Engineer: A tryptophan in a loop, with a second one close by, marks this site on the SRPBCC domain-containing protein from Verminephrobacter aporrectodeae.

The target sequence is: MTKKITTRIQMDAPVNDVWAVLADFANYPSWNPFIVEISGQCTLGASLRIAVILQPPKRQTFEATLLTLVPAQSLAWRGSWKGSTWLFCGLHQFDLRSLPNARTELTHSETFSGLLSAPIFHSIRHDTERGFGAMNAALERHLCASST

The starting minibinder, 73 residues long, is: QPLSLSDPEEFRAAILKFKNDIRNNGSGTFDFGGFRIKYDKDDDDYMEFEFDDDVDEEDREFLELAFRGLVRQ

Modelled complex:
């Protein structure tokens, strides 16, 4: 069974504007209710430290590696517990598609793998889906406010 | 000793043994990598976690989440 969460949202913003927000890791604390901090460079292969809130107000941190960086198209990192991808890791992906009338579709997903992925996935699935939804909505609001 | 995550096959074998003991006997113990877990289905799903002193709170929470999920499957 594939352990994957996928959400989608269409936004009234051009793809380059959406990308600029997603790639600006330093500014995540100002808008993102789910991924509240990313420390590290937005460069391919960079080591990142990421903080999330799955169940407010609890903050959890993990290390990740930036694996995909294709401007205005795809951003992905792989997070793991204590660097052990065989034990538990998640591939967190943002995929952008340009739509007519300067709009963008975001597909926001995470694929879980490793020996403990099934039990952890079942424990966090609902909270993760809620977090993705909250982040997607906050991104749209942030882009709307910036355009005024 | 810090958590030992360097031997995937030993960890996998310990997980498999733990699951099989629960399946066959309704109870099991896990002892690997700096922590120990006891589970007993017949004692109202009793579950006990014991961590070495150097296991920080975030790791304890992660492992509790994982192993509580494991025994439910």
């Amino acid at each position: 069974m594939t352990k994957k969460i996928t959400t989608r949202i269409q936004m009234d913003a051009p793809v380059n504007d959406v990308w600029a927000v997603l790639a600006d890791f330093a500014n995540y604390p100002s808008w993102n209710p789910f991924i509240v901090e990313i420390s590290g460079q937005c460069t391919l292969g960079a080591s990142l430290r990421i903080a999330v809130i799955l169940q407010p107000p609890k903050r959890q941190t993990f290390e990740a590696t930036l694996l995909t960086l294709v401007p205005a198209q795809s951003l992905a990192w792989r997070g793991s517990w204590k660097g052990s991808t065989w034990l538990f890791c998640g591939l967190h992906q943002f995929d952008l598609r340009s739509l007519p009338n300067a709009r963008t579709e975001l597909t926001h997903s995470e694929t879980f793998s490793g020996l403990l992925s099934a039990p952890i996935f079942h424990s966090i699935r609902h909270d993760t889906e809620r977090g993705f939804g909250a982040m997607n909505a906050a991104l749209e609001r942030h882009l709307c406010a910036s355009s005024t | 000793q810090p958590l030992s995550l360097s031997d995937p096959e030993e960890f996998r074998a310990a997980i498999l043994k733990f699951k099989n003991d629960i399946r066959n006997n309704g109870s099991g113990t896990f002892d690997f990598g700096g922590f120990r877990i006891k589970y007993d289905k017949d004692d109202d799903d009793y579950m006990e976690f014991e961590f070495d002193d150097d296991v920080d709170e975030e790791d304890r929470e992660f492992l509790e989440l994982a192993f509580r999920g494991l025994v439910r499957q």

How are the mutants judged?

Analyst: Every structure and every effect on binding comes from computation, with nothing measured. Each mutant is compared with the parent sequence, the best design up to that point.

Engineer: What happens when the binder takes L5V, D59L and L63E?

Analyst: Together they are predicted to diminish binding sharply. In the parent sequence, loop residue L5 touches target W81, K82 and L87. On helix 2, D59 hydrogen-bonds to target W81 and pairs with K82, while binder L63 also leans on that tryptophan. The mutant has no reliable placement. Lost polar bonds and a new charge beside the ring could both matter.

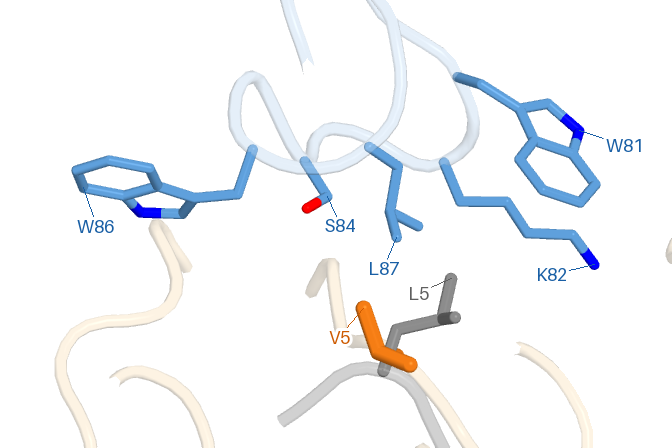
Binder edit L5V near target W81, K82 and L87, with the old side chain gray, the new one orange and target residues blue. Throughout, dashed lines are the polar contacts of just the one model drawn; some don't hold up in repeat predictions, and the text doesn't count them.

Engineer: And L5Q, F11Y and E58I?

Analyst: That set is expected to reduce affinity. F11, on helix 1, normally rests against target W86, L87 and L115, and E58, on helix 2, hydrogen-bonds to target T61. The edits make two hydrophobic contacts more polar and remove a hydrogen-bonding side chain, but the mutant's docking is uncertain and no single edit can be blamed.

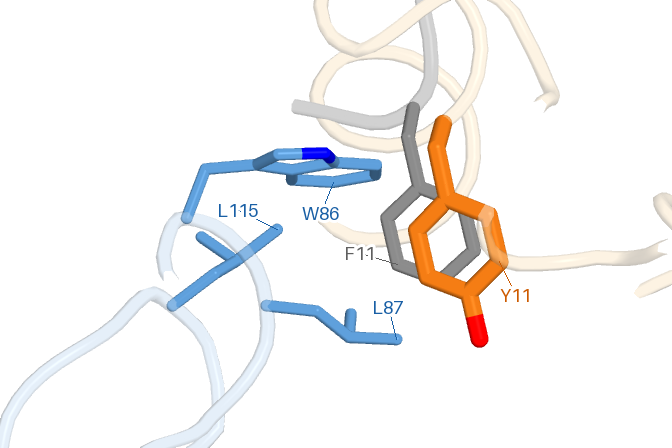
Binder edit F11Y beside target W86, L87 and L115.

Engineer: What about A66W alone?

Analyst: It is expected to reduce affinity greatly. A66, on helix 2, sits against target I120. No trustworthy complex emerges with tryptophan, which may simply be too large for the space.

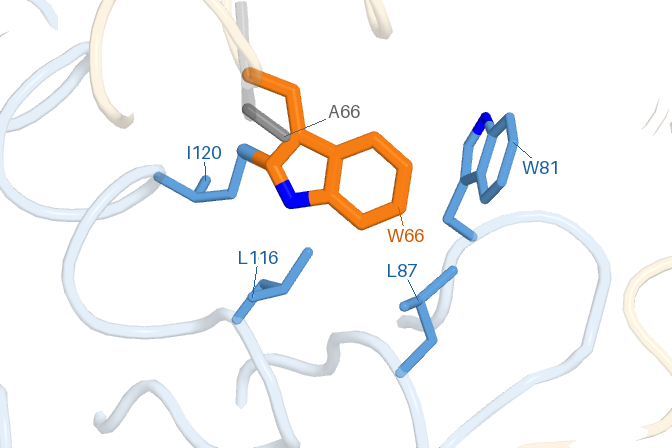
Binder edit A66W with target W81, L87, L116 and I120.

Engineer: How does R68S fare?

Analyst: Predicted binding is essentially unchanged. Neither side chain keeps a contact with the target from this helix 2 position, and the edit is not kept.

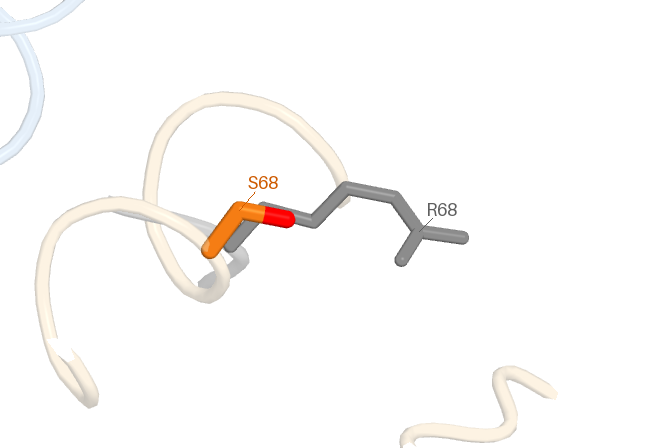
Binder edit R68S, with no target residue near enough to draw.

Engineer: What do L3I, F11L and R12F do?

Analyst: They are predicted to diminish binding. Loop residue L3 originally touches target W81, while F11 and R12 on helix 1 share target L115. Reshaping all three may spoil the fit, though the new contacts are too uncertain to say how.

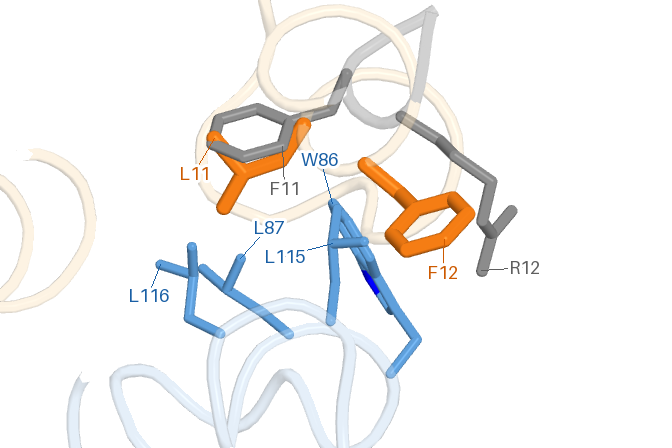
Binder edits F11L and R12F, overlaid on the parent sequence's pose, near target W86, L87, L115 and L116.

Engineer: And P8N?

Analyst: This edit is predicted to diminish binding severely. P8, on helix 1, lies against target W86, and the mutant cannot be placed with confidence. Proline's rigid ring often stacks well on tryptophan, so polar asparagine is probably a poor substitute.

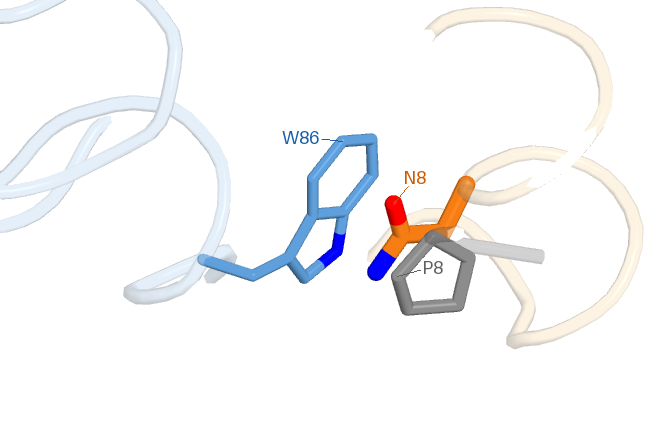
Binder edit P8N beside target W86.

Engineer: What comes of L70I?

Analyst: Expected affinity stays level. Both isomers reach target P119 from helix 2. Binder F62 gains target L116 while binder L5 loses target K82, and the parent sequence stands.

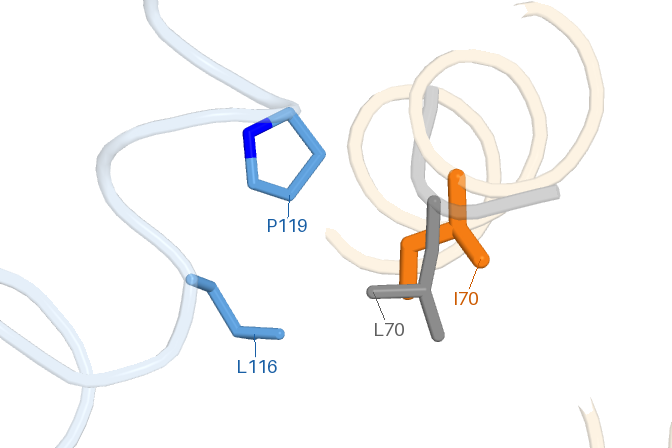
Binder edit L70I near target L116 and P119.

Engineer: How about A66E?

Analyst: Glutamate is expected to reduce affinity steeply, and leaves no dependable pose. It would put a charge where alanine meets hydrophobic target I120. Since tryptophan also fares badly, limited room is a plausible common cause.

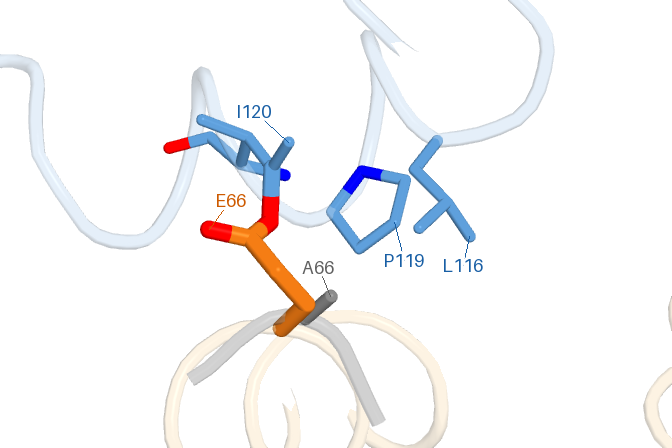
Binder edit A66E with target L116, P119 and I120.

Engineer: What about L5F, E61D and Q73L?

Analyst: The trio is predicted to boost binding, and this mutant becomes the parent sequence. F5 lies against target W86 and L87, where leucine met W81, K82 and L87. On helix 2, D61 forms a salt bridge with target K58, which glutamate only grazed. At the binder's tail, L73 keeps glutamine's contact with target H122 and adds A118 and P119. Binder F62 and L65 also pick up target L116 and I124, respectively. Wider hydrophobic coverage and the charge pair may both help, but their shares cannot be separated.

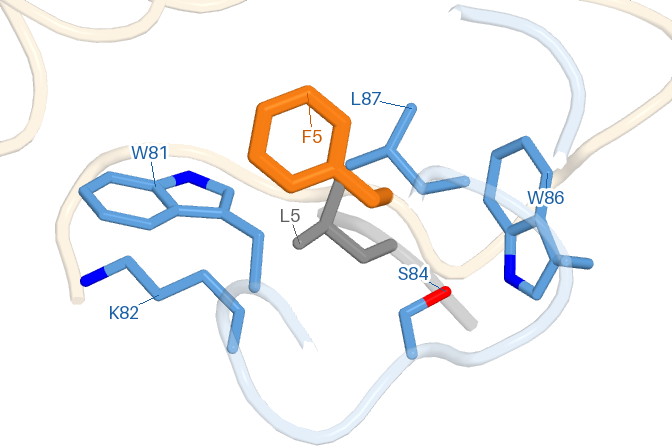
Binder edit L5F near target W81, K82, W86 and L87.

Engineer: What does L65H do?

Analyst: It is expected to reduce affinity. This helix 2 position keeps its backbone hydrogen bond to target S123, but its packing shifts from target I124 to S123. Binder E58 gains target Q60, which apparently does not make up for the lost hydrophobic contact.

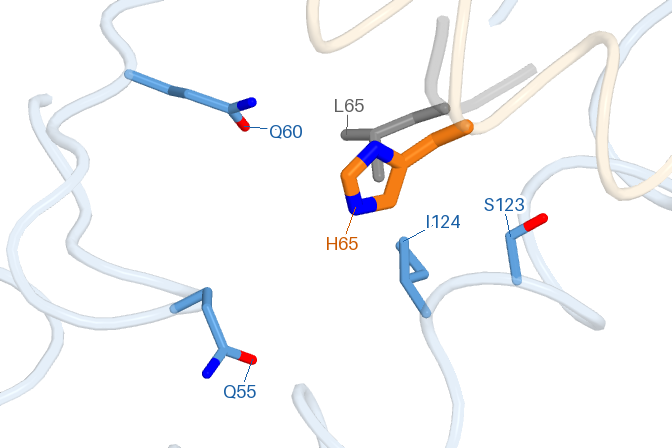
Binder edit L65H with target Q60, S123 and I124.

Engineer: And F11V?

Analyst: Binding is predicted to hold steady, so F11 stays. Valine retains target W86 but gives up L87 and L115. Binder I15 now meets target L115, perhaps compensating.

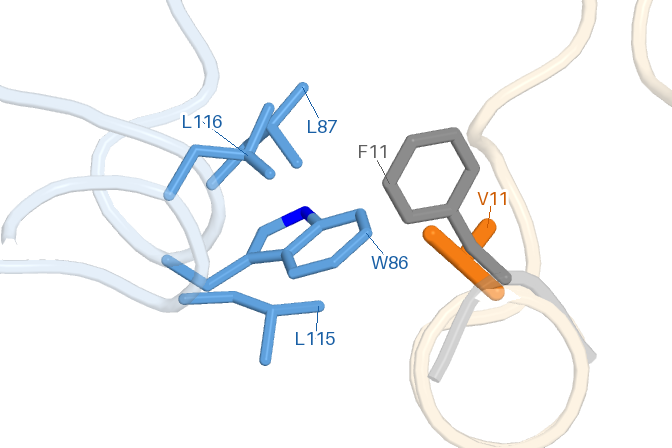
Binder edit F11V near target W86, L87, L115 and L116.

Engineer: How does R72A turn out?

Analyst: It is expected to enhance affinity and is carried forward. Both arginine and alanine touch target H122 from helix 2, so the contacts do not explain the gain.

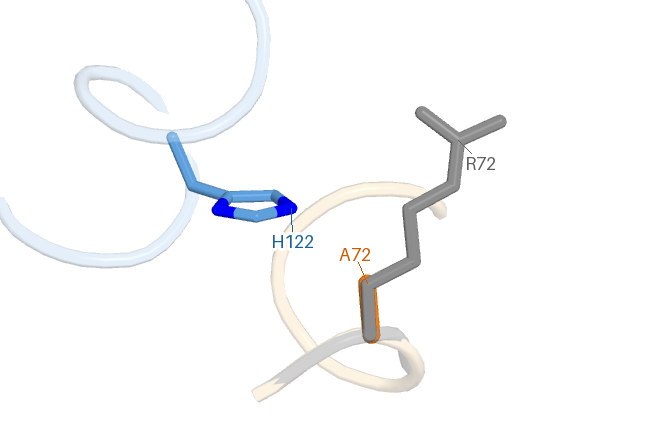
Binder edit R72A beside target H122.

Engineer: What follows from I15Y?

Analyst: Tyrosine is predicted to boost binding, and joins the parent sequence. Where isoleucine only brushes target L116 from helix 1, the ring settles against both L115 and L116, probably thanks to its longer reach. Binder E58, F62 and A66 gain packing with target W81, L87 and L116, respectively, while binder D59, L70 and A72 lose it with target W81, P119 and H122.

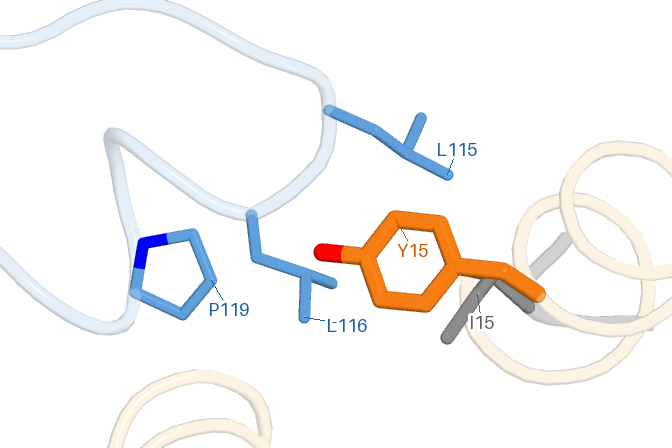
Binder edit I15Y with target L115, L116 and P119.

Engineer: What about S6D, E64K and L70A?

Analyst: That combination is predicted to diminish binding. Loop position 6 and helix 2 position 64 have no lasting target contact before or after, and A70 rests on target P119, which leucine now only skims. Binder D59 loses its packing with target K82, and binder A66 with target L116. Those losses may explain the drop, though not which edit causes it.

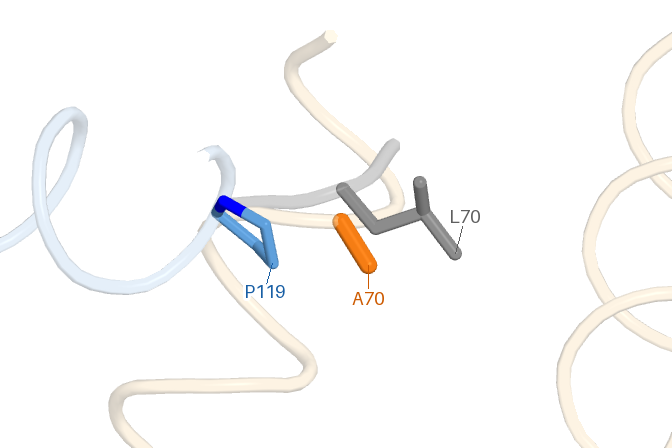
Binder edit L70A beside target P119.

Engineer: And R68S on the current parent sequence?

Analyst: Again, no real change in affinity is expected. Arginine makes no stable contact, and serine only just reaches target S123, so R68 remains.

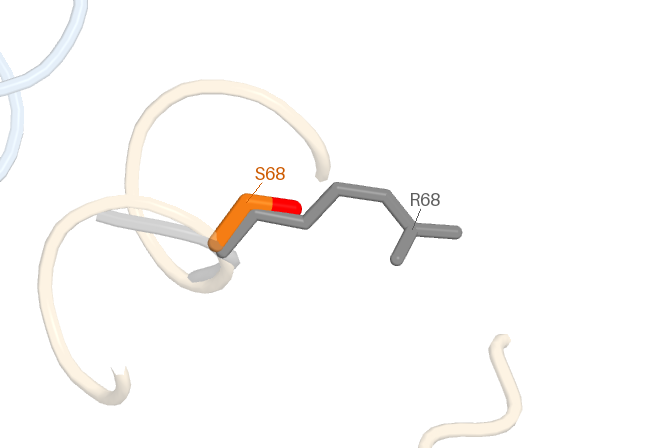
Binder edit R68S, with no target residue close enough to show.

Engineer: What do E9A, K38R and E58D give?

Analyst: Predicted binding is about the same, and none is kept. Position 9 on helix 1 and position 38 on strand 2 form no persistent target contact, while either acid at 58 lies against target W81.

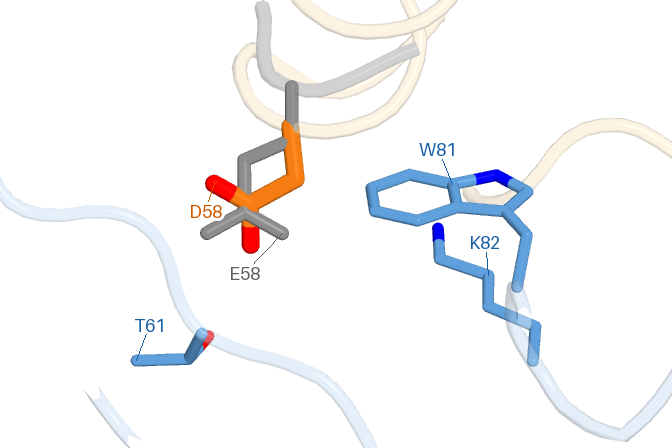
Binder edit E58D near target T61, W81 and K82.

Engineer: Which design comes out best overall?

Analyst: The one carrying L5F, I15Y, E61D, R72A and Q73L, which together are expected to enhance affinity greatly over the start, with a confidently modelled interface.

Its sequence is: QPLSFSDPEEFRAAYLKFKNDIRNNGSGTFDFGGFRIKYDKDDDDYMEFEFDDDVDEEDRDFLELAFRGLVAL

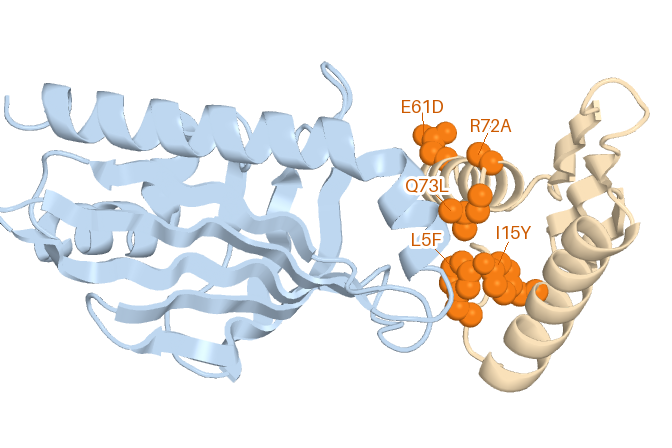
The whole final complex, with the target pale blue, the binder pale orange and side chains that differ from the start as orange spheres.

Engineer: So what does this target want from a binder?

Analyst: The predictions favor broad hydrophobic coverage with acids facing the lysines. At the center, binder F62, never itself edited, touches target W81, L87, F88, L116 and I120. In the final complex, binder F5 meets target W81 and L87, binder P8 rests on target W86, and binder Y15 covers target L115 and L116. Along the target's helix, leucine suits binder position 65, and the best design has leucine at 73 and alanine at 72. Binder D56 and D59 pair with target K82, and binder D61 with target K58, although F5, D61 and L73 are supported only as a group.

The predictions also favor keeping binder position 66 small, while 11 tolerates valine, 70 isoleucine and 68 serine. They argue against bulk or charge at 66, polar replacements for P8 or L65, and disturbing L5, D59 and L63 together around target W81.